# Side-chain substitutions in a nanobody against acyl carrier protein

The target is an acyl carrier protein from Pseudomonadota: MRTATLTDTTLTAPALPEIRAFIVENFLLGKDSGFDNSESLLESGIIDSTGIMHVVAFLEERFGIAVDDDDMIADNLESVDRIASFVDRKQELRNAA

The starting binder is a nanobody (VHH) of 124 residues: EVQLVESGGGLVQPGGSLRLSCAASGFTFILSIMSWVRQAPGKGLEWIGRITFLGTTKYNPSLKSLVTISRDNSKNTLYLQMNSLRAEDTATYYCAKGSGKGKNPDSDGGYDYWGQGTTVTVSS

Modelled complex:
């Protein structure tokens, strides 16, 4: 059951489920293997270096963020959890401008 | 365990060239901004430059004409090509892994792991 709170003037859709769904549909043929959201997508073999660029394109298109050259690092992109946190930070920064 | 091992240092004559290598293991190399830093005897650390996942480089402006950084992501190896070497280029050269702290790996606080270094001596 979802509860909406009127103390927040902005509704932020959670990015993590959308990011996970993108990974499953585009790299696992729609079959969710049950991989951990904290697991390295590259070390596990779920995506390769080309896959990183597909993820970046998805993030820019779906969430309206800019992924700079300097953003393409493990702390931002290595796992679903890290990607979701990165998107939240980028959207917060954009909205504050 | 993160390991960075520099090699290729040695004695070179003024005007000469040298290529240094850095073998990396224990971390996701392709998602790491990699840097070269040097330390001349009795001096502080001097940033040389860094290279991103996409191969985009930035260099210390005072060294830009002398150096080229490249990477081979299939071999987990970082390279530093140095040309037109002079005595003041004598130093220990280190490769460094960016920490991801902040968005600017150019700062001294942006590295979390360093190699042991390789020594370059420019002398006639």

Residues are numbered sequentially along each chain, not by an antibody scheme. The site on the target is mostly helical, with Met72 and Ile73 in a loop. It mixes nonpolar residues, including that pair, Leu42, Ile52, Met53 and Leu77, with acidic ones such as Asp69, Asp70, Asp71 and Glu78. The nanobody meets it mainly through its first two binding loops, CDR1 and CDR2.

All structures and binding outcomes described here come from computation, not from experiment. Each round alters the best design so far, called the parent, and is judged against it.

Round 1. Binder threonine 52 changes to arginine, and glycine 100 to glutamate. Thr52, in CDR2, hydrogen-bonds to target Asp69, while Gly100, in CDR3, grazes target Ile73 and Asp75. Predicted binding is much weaker, and the parent stays. The variant cannot be placed reliably on the target. Arginine may be too bulky, or glutamate may be repelled by target Asp75, but the two effects cannot be separated.

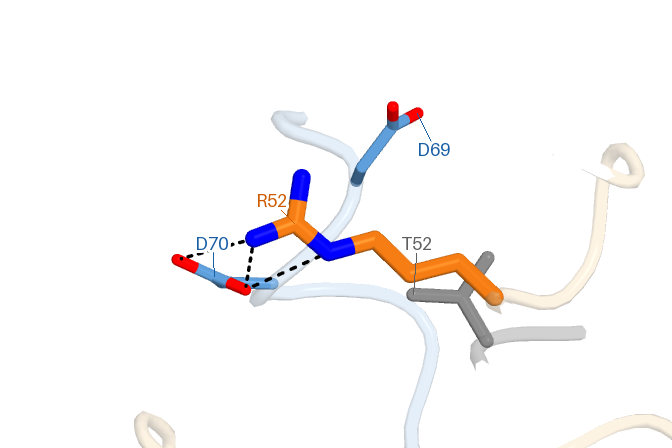
Threonine 52 to arginine beside target Asp69 and Asp70, with the old side chain gray, the new one orange and target residues blue. Throughout, dashed lines are the polar contacts of just the one model drawn; the discussion ignores those that don't recur across predictions.

Round 2. The substitutions are leucine 31 to isoleucine and phenylalanine 53 to methionine. Leu31, in CDR1, nestles among target Leu42, Ile73, Ala74, Leu77 and Glu78, and its backbone hydrogen-bonds to that of Ala74. Phe53, in CDR2, rests on target Ser49, Ile52 and Met72. The pair is predicted to impair binding severely and is dropped. No dependable bound arrangement emerges. Both replacements are hydrophobic, which suggests that shape matters at one or both positions.

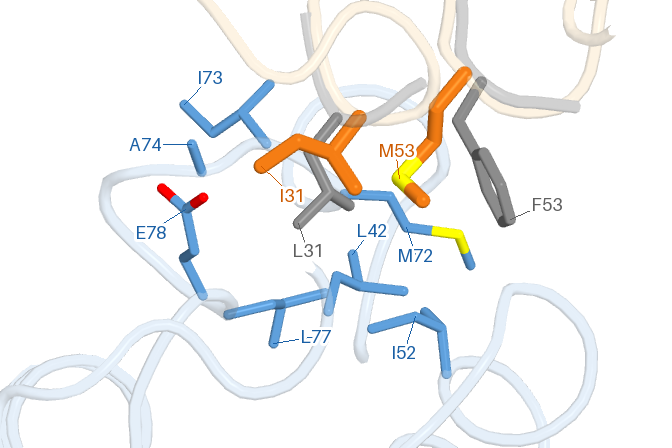
Leucine 31 to isoleucine and phenylalanine 53 to methionine, overlaid on the parent's pose near target Leu42, Ile52, Met72 and Ile73.

Round 3. Binder leucine 31 changes to glycine, removing the side chain that lies between target Leu42, Ile73 and Leu77. Predicted binding is far weaker, so leucine remains. The variant's position is uncertain, but this single substitution shows that Leu31 matters in its own right. Glycine probably leaves the nonpolar patch unfilled and loosens the loop.

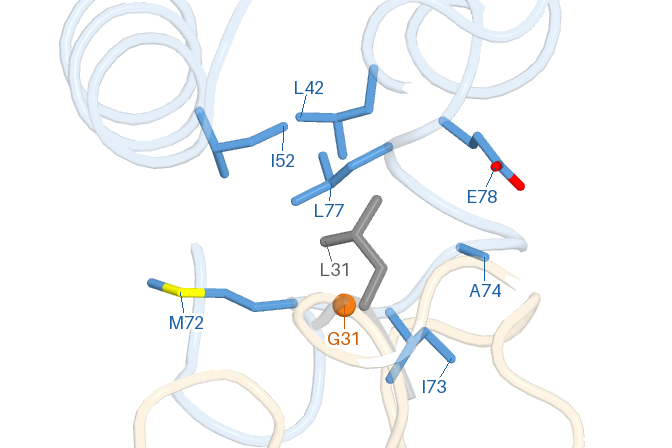
Leucine 31 to glycine, overlaid on the parent's pose near target Leu42, Ile73, Ala74 and Leu77.

Round 4. In CDR1, isoleucine 33 changes to tyrosine. Ile33 lies against target Asp70 and Ile73. The substitution is predicted to impair binding greatly and is discarded. With no trustworthy model of the complex, one can only infer that the larger ring does not fit.

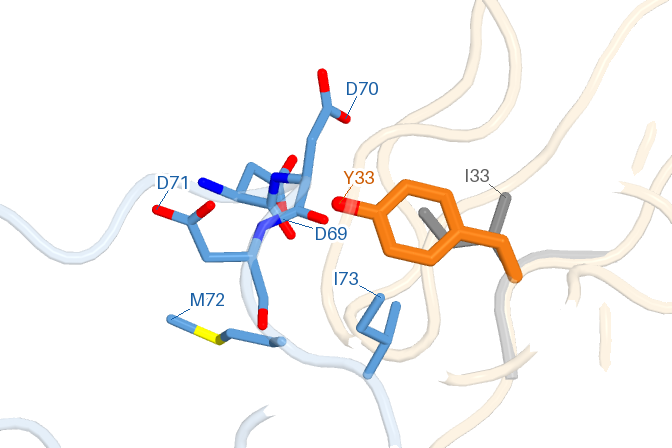
Isoleucine 33 to tyrosine, overlaid on the parent's pose beside target Asp69 through Ile73.

Round 5. In CDR2, leucine 54 changes to glutamate. Leu54 touches target Asp69 and Met72. Predicted binding is weaker, and the parent is kept. The new contacts are uncertain, but glutamate would bring a negative charge close to target Asp69 and offer Met72 a poorer nonpolar partner.

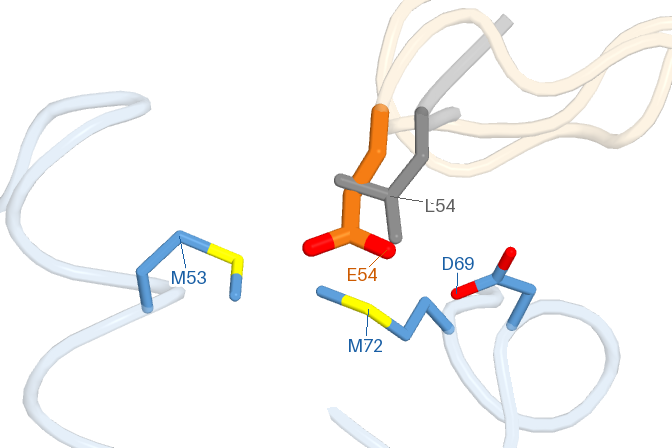
Leucine 54 to glutamate, with target Met53, Asp69 and Met72.

Round 6. Isoleucine 30 changes to leucine in CDR1, where it meets target Leu42 and Ser49. Predicted binding is much stronger, and this variant becomes the parent. Leu30 touches the same residues, and binder Thr28 loses a hydrogen bond to target Glu43, so the contacts do not explain the gain. Moving the side-chain branch one carbon farther from the backbone may allow a more comfortable fit.

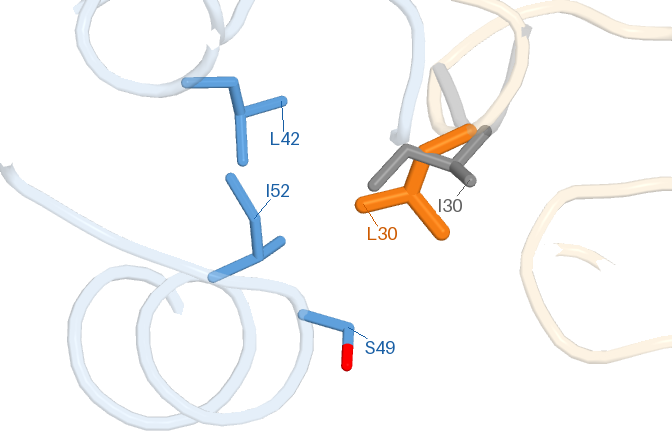
Isoleucine 30 to leucine, with target Leu42, Ser49 and Ile52.

Round 7. Binder leucine 54 changes to aspartate. In the current parent, Leu54 lies against target Met53, Asp69 and Met72. The substitution is predicted to impair binding sharply and is not kept. As with glutamate, no reliable placement results. Both outcomes suggest that an acid is poorly suited to a spot bordered by methionines and a target carboxylate.

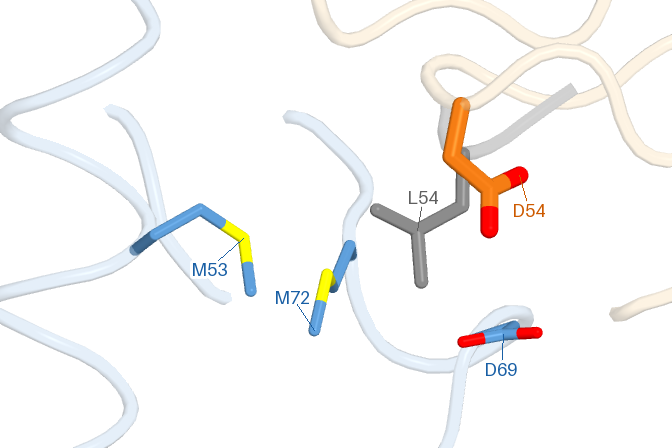
Leucine 54 to aspartate, with target Met53, Asp69 and Met72.

Round 8. In CDR3, glycine 102 changes to serine and glycine 109 to aspartate. Neither glycine makes lasting contact with the target. Together the substitutions are predicted to improve binding, and both pass into the parent. The new residues also lack consistent target contacts, leaving no direct explanation. Replacing flexible glycines may steady the loop, though neither substitution can be credited alone.

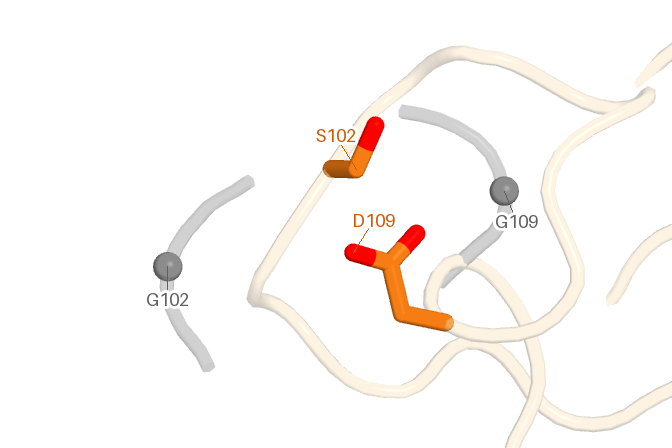
Glycine 102 to serine and glycine 109 to aspartate in the overlaid designs, with no target residue close enough to draw.

Round 9. Binder leucine 31 changes to asparagine, and isoleucine 33 to arginine. Leu31 now reaches target Ile52 as well as its earlier partners, and Ile33 still meets target Asp70 and Ile73. Predicted binding is far weaker, leaving the parent unchanged. How the variant would sit is unclear. Arginine could in principle pair with target Asp70, but polar groups at these positions probably sacrifice nonpolar packing around target Ile73.

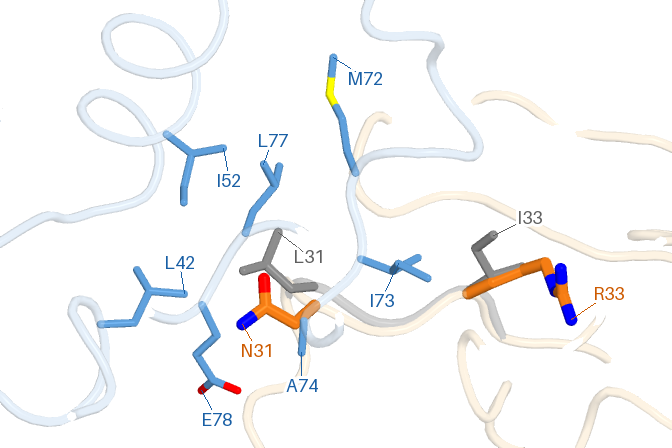
Leucine 31 to asparagine and isoleucine 33 to arginine, overlaid on the parent's pose near target Leu42, Ile52, Ile73 and Leu77.

Round 10. Binder threonine 52 changes to alanine. Thr52 both presses against target Asp69 and hydrogen-bonds to it. The substitution is predicted to impair binding, so threonine stays. Ala52 still touches Asp69 but loses the bond, while binder Phe53 and Leu54 gain backbone hydrogen bonds to that aspartate. Binder Thr28 shifts its packing from target Glu78 to Leu42, and binder Ile33 leaves target Asp70. The new contacts apparently do not make up for the missing hydroxyl.

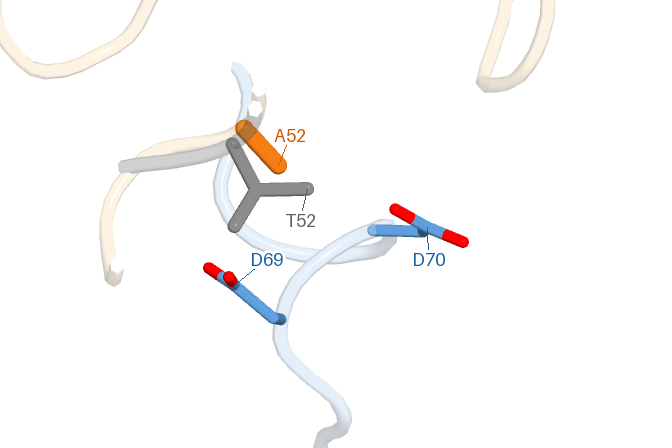
Threonine 52 to alanine, with target Asp69 and Asp70.

Round 11. Binder leucine 30, which rests on target Leu42 and Ser49, changes to valine. Predicted binding is weaker, and leucine is retained. Val30 only brushes those residues, and binder Thr28 stops packing against target Glu78. Valine is probably too short, and like isoleucine it branches next to the backbone, a shape that seems less suitable here.

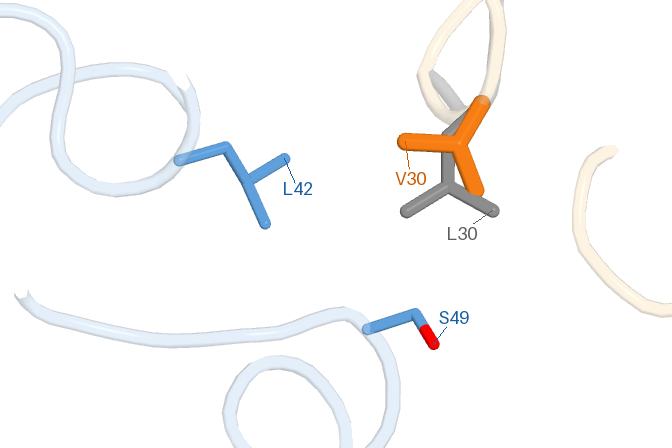
Leucine 30 to valine, with target Leu42 and Ser49.

Round 12. Binder threonine 52 changes to asparagine, and phenylalanine 53 to isoleucine. Thr52 hydrogen-bonds to target Asp69, and Phe53 spans target Ser49, Ile52, Met53 and Met72. The variant's predicted binding is much weaker, and it is set aside. Asn52 hardly reaches target Asp69, Ile53 keeps only target Met72, and binder Thr56 loses its own hydrogen bond to Asp69. Lost polar bonds and reduced nonpolar coverage may both contribute.

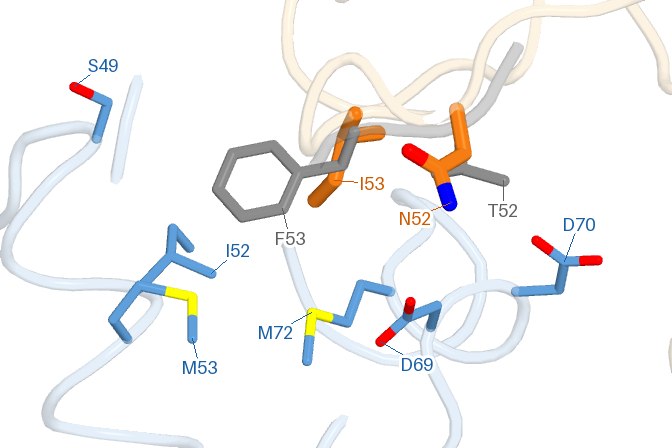
Threonine 52 to asparagine and phenylalanine 53 to isoleucine, with target Ser49, Ile52, Met53, Asp69 and Met72.

Round 13. In CDR3, glycine 98 changes to glutamate. Gly98 has no persistent partner on the target. Predicted binding is stronger, making this variant the parent. Glu98 has no such partner either, so any benefit is presumably indirect, perhaps through the shape of the loop.

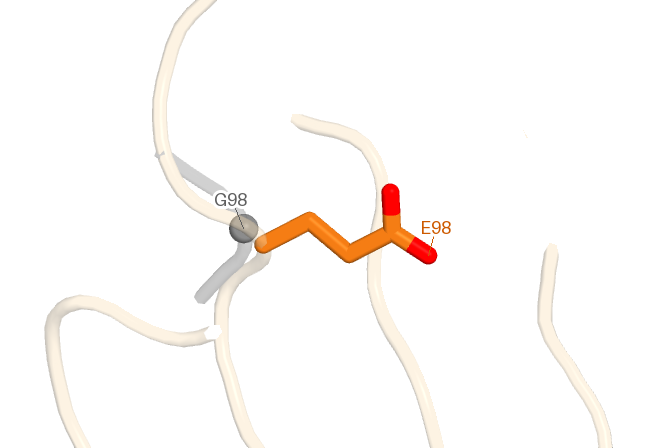
Glycine 98 to glutamate, with no target residue close enough to draw.

Round 14. Threonine 52 to alanine is repeated in the new parent, where binder Thr52 still hydrogen-bonds to target Asp69. Again the substitution is predicted to impair binding and is dropped. Ala52 keeps only the packing contact. Binder Thr56 now leans on target Asp69, and binder Lys58 forms a salt bridge with target Asp70. A setback in both parents, despite different adjustments nearby, points to the value of the threonine's hydrogen bond.

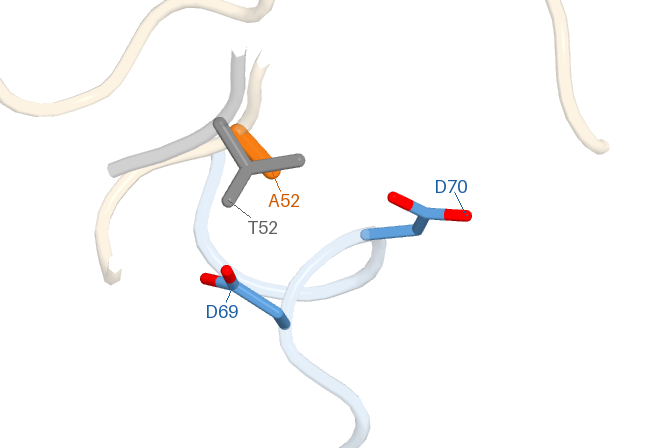
Threonine 52 to alanine, beside target Asp69 and Asp70.

Round 15. In CDR2, arginine 50 changes to glutamine. Arg50 forms a salt bridge with target Asp70. Predicted binding is weaker, so arginine stays. The shorter, neutral Gln50 makes no lasting target contact, and binder Ile33 loses touch with Asp70. Binder Lys58 pairs with that aspartate instead, but seems an inadequate replacement.

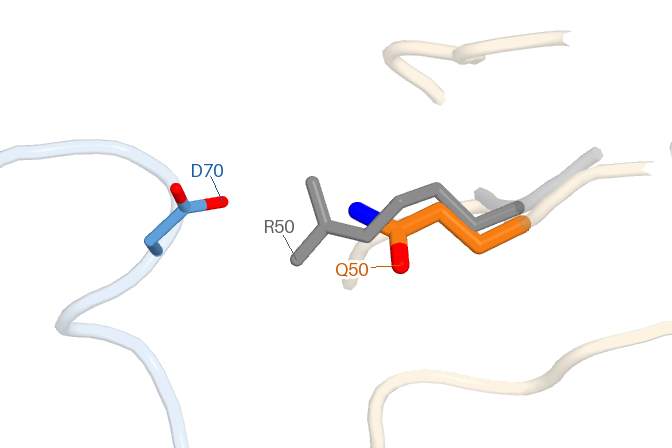
Arginine 50 to glutamine, with target Asp70.

Round 16. In CDR3, lysine 101 changes to aspartate. Lys101 forms a salt bridge with target Asp71. Predicted binding is essentially unchanged, and the parent is retained. Asp101 loses the bridge and only skims target Asp75. That ion pair probably contributes little, as is common for charges on flexible, water-exposed loops.

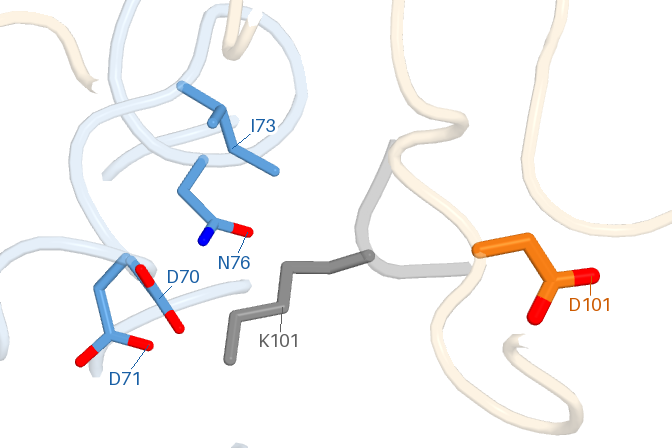
Lysine 101 to aspartate, with target Asp70, Asp71, Ile73 and Asn76.

The best design overall is the variant from round 13: EVQLVESGGGLVQPGGSLRLSCAASGFTFLLSIMSWVRQAPGKGLEWIGRITFLGTTKYNPSLKSLVTISRDNSKNTLYLQMNSLRAEDTATYYCAKESGKSKNPDSDDGYDYWGQGTTVTVSS

It carries isoleucine 30 to leucine, glycine 98 to glutamate, glycine 102 to serine and glycine 109 to aspartate. Its predicted binding is much stronger than that of the starting nanobody, and its interface is modelled with confidence.

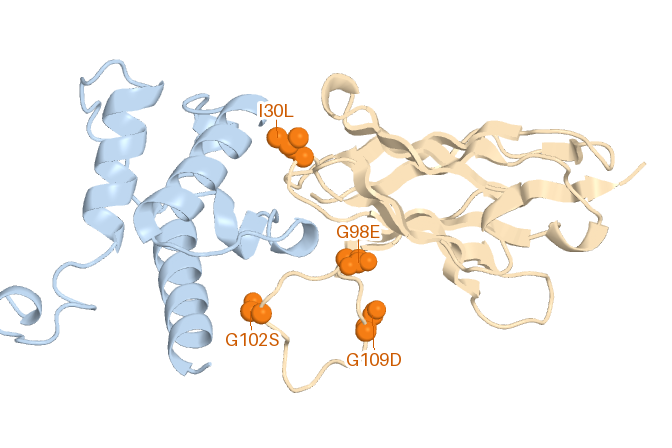
The whole final complex, with the target pale blue, the binder pale orange and side chains that differ from the start as orange spheres.

Against this target, the predictions favor closely fitted hydrophobic side chains in CDR1 and CDR2. Binder Leu30 suits target Leu42 and Ser49 better than isoleucine or valine does. Binder Leu31 fills the patch around target Leu42, Ile73 and Leu77, with binder Ile33 alongside, while binder Phe53 and Leu54 cover target Met53 and Met72. The case for Phe53 is less direct, since it changes only together with another residue.

The predictions also favor specific partners for the target's acids: a small hydrogen-bond donor, binder Thr52, for Asp69, and a long positive side chain, binder Arg50, for Asp70. Binder Thr28 and Thr56 add hydrogen bonds that these rounds do not test, and the salt bridge from binder Lys101 appears dispensable. In CDR3, Glu98 and the combination of Ser102 and Asp109 are preferred to glycines, although they do not steadily touch the target.

The binder substitutions to avoid, by these predictions, are those that strip the side chain from position 31, put a large ring at 33, place an acid at 54, or remove the hydroxyl at 52 or the charge at 50.